# Reshaping a nanobody's loops against a DinB family protein

The starting design was a nanobody (VHH) that found no reliable position on its target, a DinB family protein. All structures and all gains or losses in binding described here were computed, and none was checked by experiment.

Target sequence: MAAYNAWQNGSLMSAADTLTEAARQEDRAAFFGSIQRTFSHLLWADTLWMSRFDRWDKPAGGIAESVQFVEDWDQLCALRADADAMIRNWAKKLDEGAVEGRLAWHSGALGRDVEKPLAVCITHFFNHQTHHRGQIHAMLTAAGARPGDTDLFAMPEAP

Starting nanobody: EVQLVESGGGLVQPGGSLTLSCAASGFSFVFFATAWYRQAPGKKRELVAAIGYSGDTDYMDSVKGRFTISRDNAKNSVYLQMNSLRAEDTAVYYCARGRKRNEPFGSWGQGTLVTVSS

Predicted starting complex, target first:
């Protein structure tokens, strides 16, 4: 999933880069409004989850501020690429399907401490990414951009 | 494959200054907190200063106002500027990812020795 995630983020980022700054910032009535705000939230959420999985530093702000996590488009692209490379390295270390144990954290969204199976948290992490990429893909095509293929089996062999 | 290399230690007189460097290879610092620890002879290793992803800093009480931690993401490096050095600052200094006491990310390196002596 990490390799697919990186491939899809690259595809969507490339498509978004063909748009003007105004087009990326335009409120399209999506859950987070615009293409850029949704990309910003996605990076924020990924860094929050990676702070739980692999000791990344916890991102500033809560979910309400996540849409403003990175406001400069060029910086957002660079950080997304760095994050995807680091997530792929982390996923290689998880290999062999021995994803056992539980994960404990304080949930800002629930306002309390929670503990869940690690495998379920990882599943949610990748599902959350795909969910918001779906929102971004729809906004991109509505804006006239052309994202690449989304079929897993179209992914280049060595990402 | 993650490598952190400490440098910049040396012998300095009380009241003097040193700048320690921590260079990373094999990974990006961008999303990690980084911290300096120190261990004096016969003492437990202690957290000295930390800097987070967003640039927030934290210091142990005895070094506040004298030490400054900083990061340069372009050089993939973290620095500790040590001013107004005292004999009690004599220790081997280590850098590591993370910012919790006794919870360093990975193995400890060799460190860099700071000796404050007249």
């Amino acid at each position: 999933m990490a390799a697919y995630n990186a491939w899809q983020n690259g595809s969507l980022m490339s498509a978004a880069d063909t748009l003007t700054e105004a087009a990326r910032q335009e409120d399209r009535a999506a859950f987070f409004g615009s293409i850029q705000r949704t990309f910003s939230h996605l990076l924020w959420a990924d860094t929050l989850w990676m702070s739980r999985f692999d000791r990344w530093d916890k991102p500033a702000g809560g979910i309400a501020e996540s849409v403003q996590f990175v406001e400069d488009w060029d910086q957002l692209c660079a950080l997304r690429a760095d994050a995807d490379a680091m997530i792929r390295n982390w996923a290689k270390k998880l290999d062999e399907g021995a994803v056992e144990g539980r994960l404990a954290w304080h949930s800002g969204a629930l306002g309390r401490d929670v503990e869940k199976p690690l495998a379920v948290c990882i599943t949610h992490f990748f599902n959350h990414q795909t969910h918001h990429r779906g929102q971004i893909h729809a906004m991109l095509t509505a804006a006239g951009a052309r994202p690449g293929d989304t079929d897993l089996f179209a992914m280049p062999e060595a990402p | 494959e993650v490598q952190l290399v400490e440098s910049g230690g040396g012998l300095v007189q009380p009241g003097g200054s040193l700048t320690l460097s921590c260079a990373a290879s094999g990974f990006s610092f961008v999303f990690f907190a980084t911290a300096w620890y120190r261990q004096a002879p016969g003492k437990k290793r202690e957290l000295v200063a930390a800097i987070g992803y967003s640039g927030d800093t934290d210091y142990m009480d005895s070094v506040k106002g004298r030490f400054t931690i900083s990061r340069d993401n372009a050089k993939n490096s973290v620095y500790l500027q040590m001013n107004s050095l005292r004999a009690e600052d004599t220790a081997v200094y280590y850098c590591a990812r993370g910012r919790k006491r006794n919870e360093p990310f990975g193995s400890w390196g060799q460190g860099t020795l700071v000796t404050v002596s007249s």

Numbering runs sequentially along each chain, without an antibody scheme. Swaps always refer to the binder, and each candidate was built from and compared with the incumbent, the best design so far.

## 1. F31W + Y53H + E103W + F105T

These swaps put bulky tryptophans into CDR1 and CDR3 and replaced two other aromatics with smaller, polar residues. The old side chains had no assignable contacts. The combination seemed to hurt predicted binding. The candidate also lacked a dependable placement, so contacts could not explain the decline.

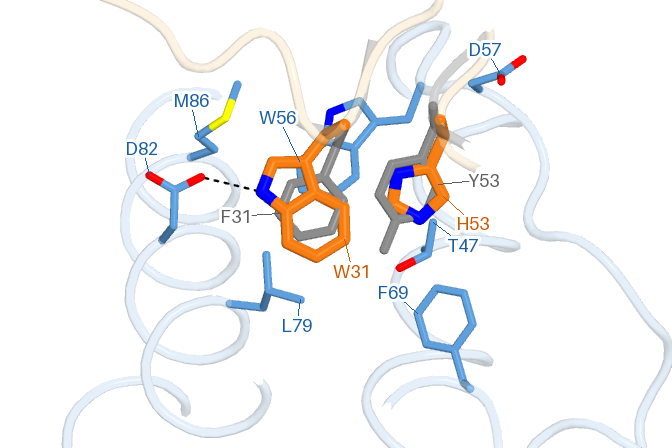
F31W and Y53H, with old side chains in gray, new ones in orange, and target residues including T47, W56 and D57 in blue. In every panel, a dashed line is a polar contact in that particular model; the description keeps to bonds found in a majority of the models.

## 2. G52R + G98Y + R99N + F105V

Two glycines gained large side chains, while CDR3 lost an arginine and a phenylalanine, all without known target partners. Following these swaps, the target was predicted to be bound worse than by the incumbent. No trustworthy interface emerged. Replacing glycine can restrict a loop, but no single swap could be blamed.

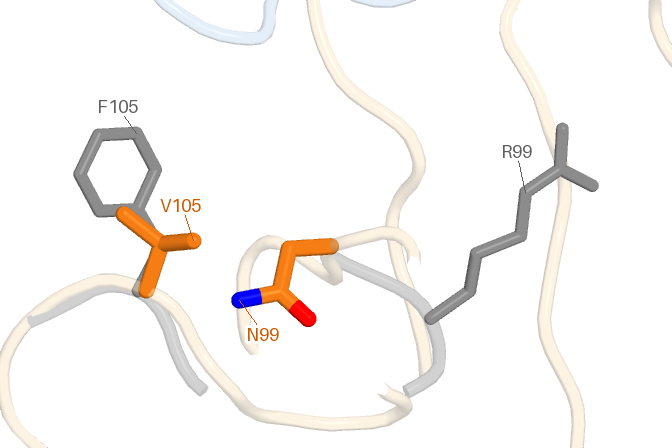
F105V and R99N, with the old binder laid onto the new pose and no target residue near enough to draw.

## 3. S28K + F31L + G52L + Y53F

CDR1 gained a positive charge and lost a ring, and CDR2 became more hydrophobic. What the original residues touched was unknown. The takeaway was that computed binding deteriorated. The binder's position remained uncertain, leaving no structural explanation.

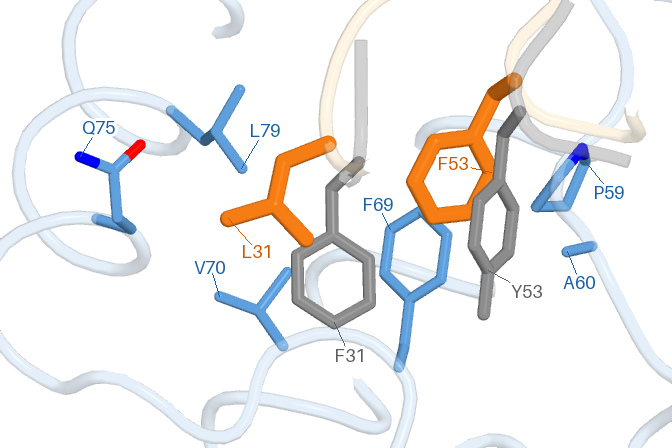
F31L and Y53F, with the old binder laid onto the new pose, near target P59, F69 and L79.

## 4. A33S + G52S + Y53S + F105V

Serines went into CDR1 and CDR2, and a CDR3 phenylalanine shrank to valine, again at positions without established contacts. With these swaps, the binder was expected to hold the target less avidly. Small hydroxyl groups can supply hydrogen bonds, but no credible docking appeared in which to look for them.

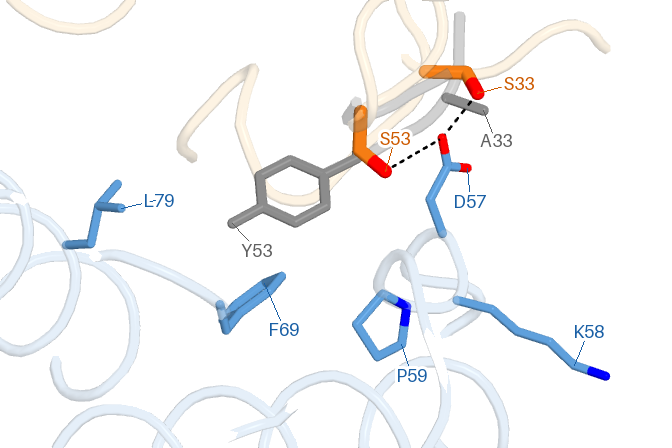
Y53S and A33S beside target D57, K58, P59, F69 and L79.

## 5. Y53S + R99N + P104D + F105V

This set trimmed two aromatics, removed a proline and made CDR3 more negative. None of the outgoing residues had a defined partner. The changes seemed to matter little for predicted binding. Placement stayed unresolved, so harmless swaps could not be told from effects that cancelled, and the starting design remained the incumbent.

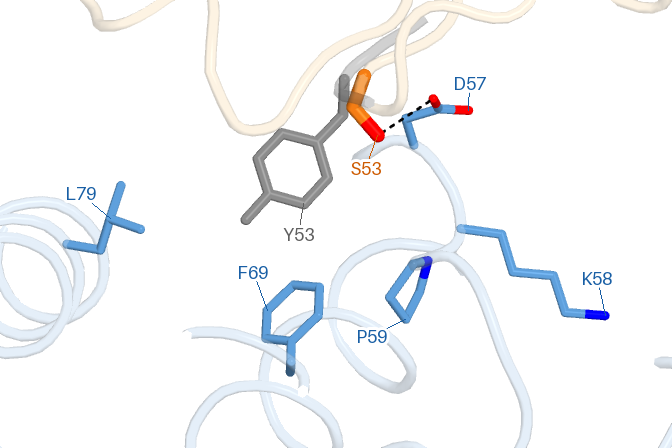
Y53S with target D57, K58, P59, F69 and L79.

## 6. G52R + R99H

CDR2 gained an arginine while CDR3 traded one for histidine, with no known contacts to give up. After this pair, the target was modelled as bound less well than by the incumbent. There was still no reliable complex from which to infer a reason.

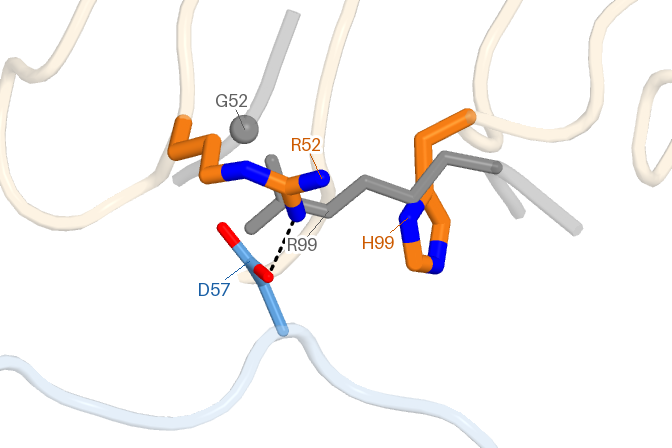
R99H and G52R with target D57.

## 7. F31K + Y53F + R99N + E103Y

A CDR1 ring became lysine, the CDR2 tyrosine lost its hydroxyl, and two charged CDR3 residues turned neutral. Their earlier contacts were undetermined. In short, predicted binding deteriorated. This candidate did not settle convincingly either, and the cause remained open.

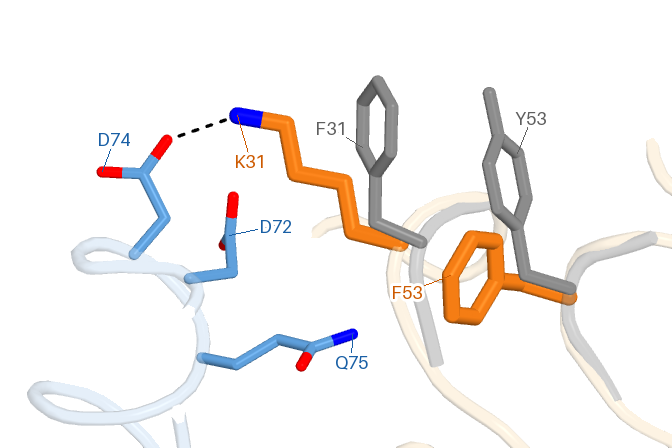
F31K and Y53F, with the old binder laid onto the new pose, near target D72, D74 and Q75.

## 8. S28I + R99H + F105V + G106D

Still working from the unplaced starting design, these swaps added a branched hydrophobic residue to CDR1, shifted CDR3 toward negative charge and removed one of its rings. With them, the binder was predicted to bind more avidly, and it became the incumbent.

A defined interface now appeared. Binder I28 rested against target D82 and M86 on a helix, while binder D106 lay against target R55 in a loop. Isoleucine suits methionine's nonpolar side chain, and aspartate complements arginine, so these plausibly provided two footholds. Binder H99 and V105 made no consistent contact, although indirect contributions could not be excluded.

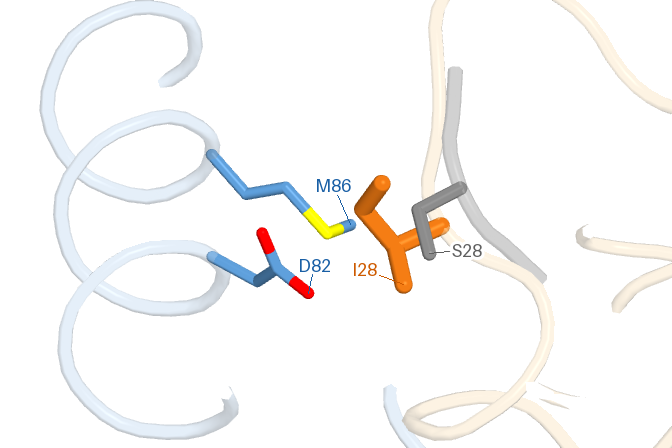
S28I beside target D82 and M86.

## 9. G98S + P104L

Binder G98 and P104 had both hydrogen-bonded to target R55 through their backbones. Changing them to serine and leucine seemed to hurt predicted binding severely.

The binder lost its defined placement. Glycine permits unusual backbone angles and proline restricts them, so replacing both may have disturbed the CDR3 shape facing R55. The pair did not reveal which swap mattered more.

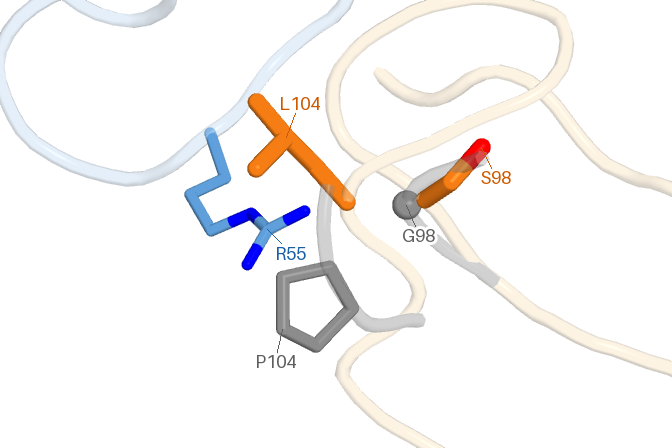
P104L and G98S near target R55, with the variant laid onto the earlier design's pose.

## 10. Y53S + N102S

Two residues became serine. Binder Y53 had nestled against target T47, D57, P59 and F69, with a backbone hydrogen bond to D57, whereas binder N102 had no lasting partner. Following the swaps, the target was expected to be bound worse than by the incumbent.

The docking became uncertain again. Losing the tyrosine's broad packing surface was the likelier cause, although neither swap was tested alone.

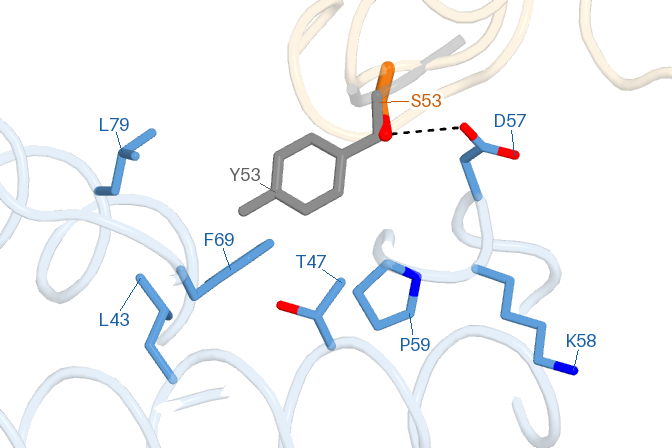
Y53S among target residues including T47, D57, P59 and F69.

## 11. F29I + G52R

Binder F29, which made no regular target contact, became isoleucine. Binder G52, which only grazed target D57, became arginine. The upshot was improved computed binding, and both swaps were carried forward.

I29 stayed out of steady contact, but R52 lay against target D57. Elsewhere, binder F31 gained contact with target T47, and binder G98 lost its backbone bond to target R55. A long, positive side chain beside an aspartate was a plausible benefit. However, G52R had also appeared in candidates 2 and 6, so any advantage probably depended on the surrounding sequence.

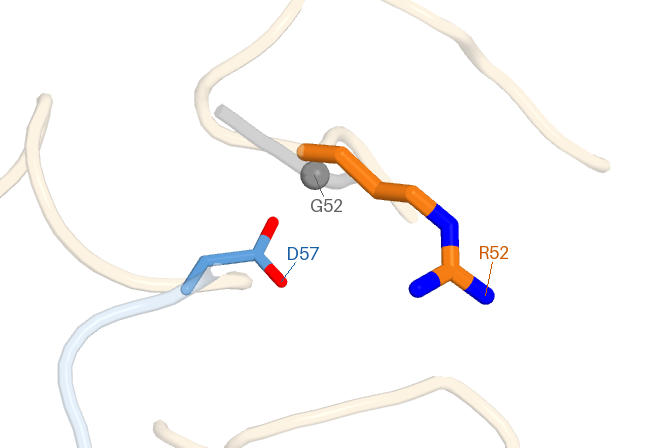
G52R beside target D57.

## 12. I28T + Y53S

Small hydroxyl-bearing residues replaced binder I28, which had touched target D82 and M86, and binder Y53, which had covered target T47, D57, P59 and F69. With this pair, the binder was predicted to bind about as before, and the incumbent stayed.

T28 lost M86 but hydrogen-bonded to D82. S53 kept the backbone bond to D57 and added hydrogen bonds to that residue and the backbone of target K58. Binder G98 regained its bond to target R55, while binder F31 left T47. New polar contacts apparently offset the lost packing in this setting.

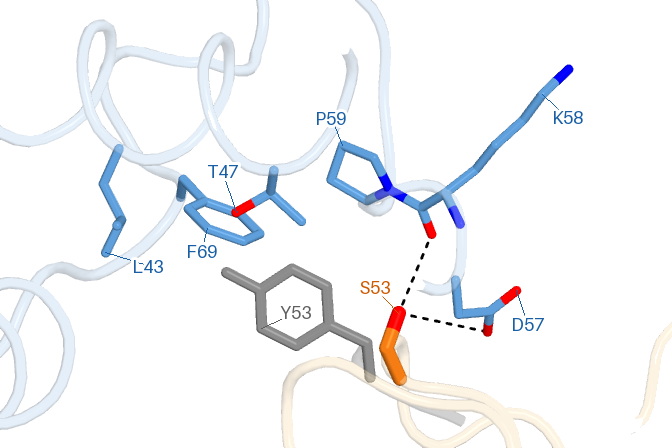
Y53S with target residues including T47, D57, K58 and P59.

## 13. F27I + F32W + Y53E + S54T

These swaps enlarged binder F32, which had leaned on target R55, W56 and M86, and put an acid in place of the Y53 ring beside target D57. Binder F27 had only brushed M86, and binder S54 had touched target A60. The set seemed to damage predicted binding badly.

No dependable placement survived. Glutamate may have been repelled by D57, and tryptophan may have crowded the space that phenylalanine filled, but the effects could not be separated.

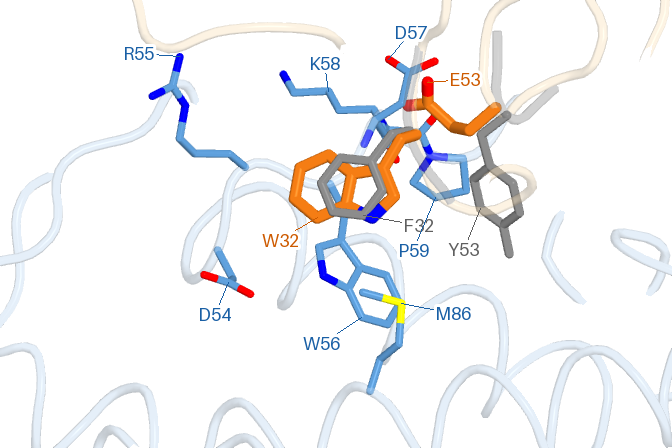
Y53E and F32W near target R55, W56, D57 and M86, with the variant laid onto the earlier design's pose.

## 14. D56S + G98Y + N102S + P104D

CDR2 lost an acid, while CDR3 gained one along with a tyrosine and a serine. Binder D56, G98 and N102 had no persistent contacts in the incumbent, and P104 only skimmed target R55. Following these swaps, the target was predicted to be bound better, making this the new incumbent.

Binder S102 hydrogen-bonded to R55, and binder D104 formed a salt bridge with it. Arginine can engage several oxygen atoms at once, which probably favored this arrangement. Binder S56 and Y98 had no stable partners. Set against candidate 9, this showed that glycine and proline were replaceable at 98 and 104, given suitable substitutes and neighbors.

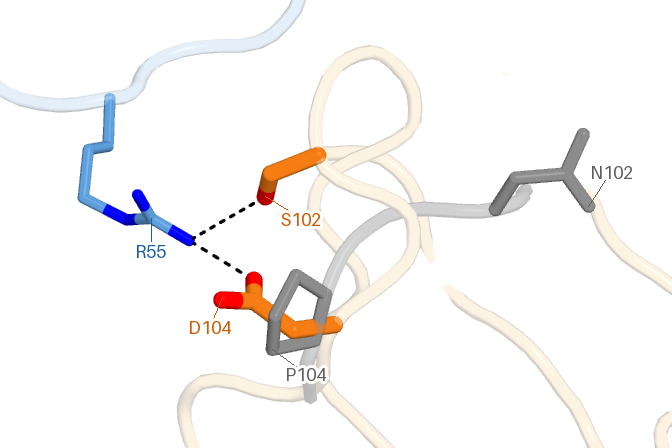
P104D and N102S beside target R55.

## 15. I28T + A33S + R52S + Y53S

Binder I28 had contacted target D82 and M86. Binder A33, R52 and Y53 had all met target D57, with R52 now forming a salt bridge and Y53 also hydrogen-bonding to target T47. The takeaway for making them all small and polar was that modelled binding deteriorated sharply.

S33 and S53 hydrogen-bonded to D57, but S52 scarcely reached it. T28 lost M86, position 53 lost target T47, P59 and F69, and binder F31 also left T47. Since I28T + Y53S had been tolerated in candidate 12, the missing salt bridge was a reasonable suspect, though A33S and the changed background could have contributed.

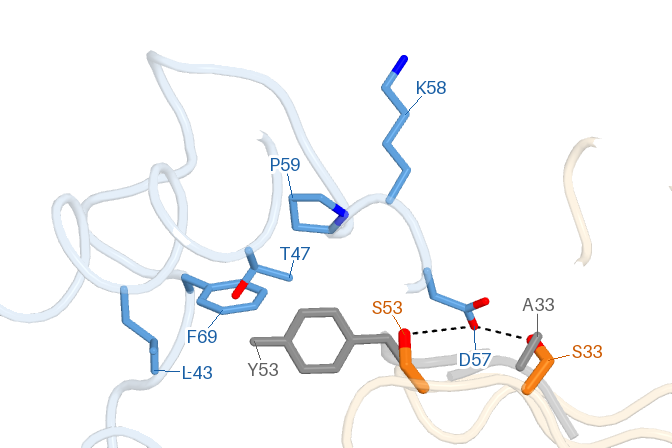
Y53S and A33S with target residues including T47, D57, P59 and F69.

## 16. R52S + Y53S + H99N + S102G

These swaps shortened binder R52 and Y53, both partners of target D57, and replaced binder H99 and S102, both hydrogen-bonded to target R55 in the incumbent. With them, the binder was expected to bind far less avidly.

It could no longer be placed reliably. Stripping side chains from around both charged target residues probably removed too much support at once.

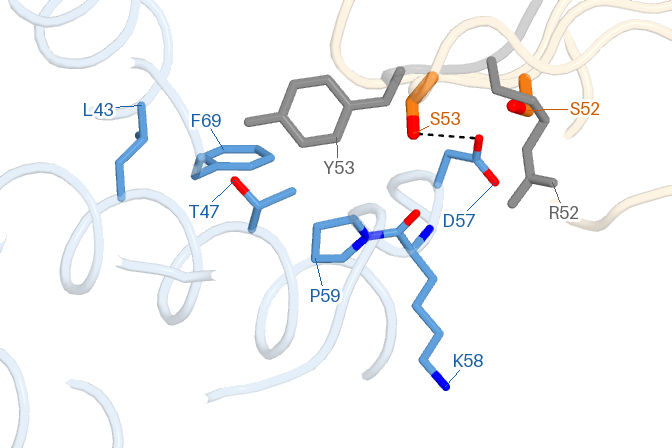
Y53S and R52S with target residues including T47, D57, P59 and F69.

## The resulting design and what the target favors

Candidate 14 was the best overall, with far better predicted binding than the start and an interface modelled with moderate confidence. It carried S28I + F29I + G52R + D56S + G98Y + R99H + N102S + P104D + F105V + G106D.

Final nanobody: EVQLVESGGGLVQPGGSLTLSCAASGFIIVFFATAWYRQAPGKKRELVAAIRYSGSTDYMDSVKGRFTISRDNAKNSVYLQMNSLRAEDTAVYYCARYHKRSEDVDSWGQGTLVTVSS

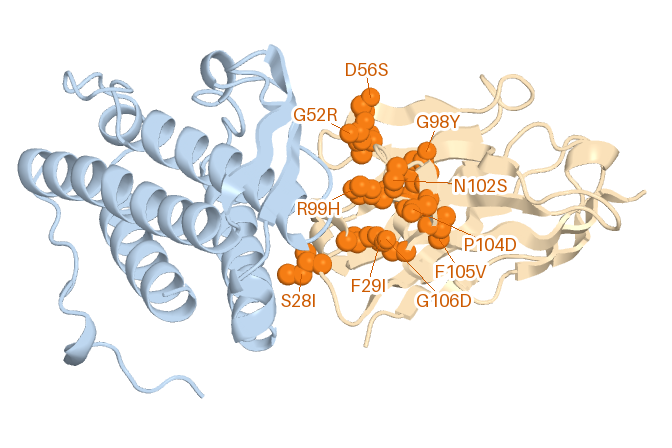
The whole final complex, with the target pale blue, the binder pale orange, and side chains that differ from the start as orange spheres.

In CDR1, the predictions favored hydrophobic side chains. Binder I28 met target D82 and M86, binder V30 met target L79, and binder F32 lay against target R55, W56 and M86. Binder F31 sat among target T47, W56, L79, D82, A83 and M86, with its backbone bonded to that of target D57.

Around target D57, they favored binder A33 alongside a positive R52 and an aromatic Y53, which also reached target T47, P59 and F69. Around target R55, they favored polar and acidic CDR3 residues, with hydrogen bonds from H99 and S102 and salt bridges from D104 and D106.

Because swaps came in groups, the cautions apply to combinations. The predictions disfavored an acid at binder position 53 together with a larger ring at 32, serine at 98 with leucine at 104, and sets that reduced both 52 and 53 to serine. They favored keeping the hydrophobic packing while giving target R55 and D57 oppositely charged partners.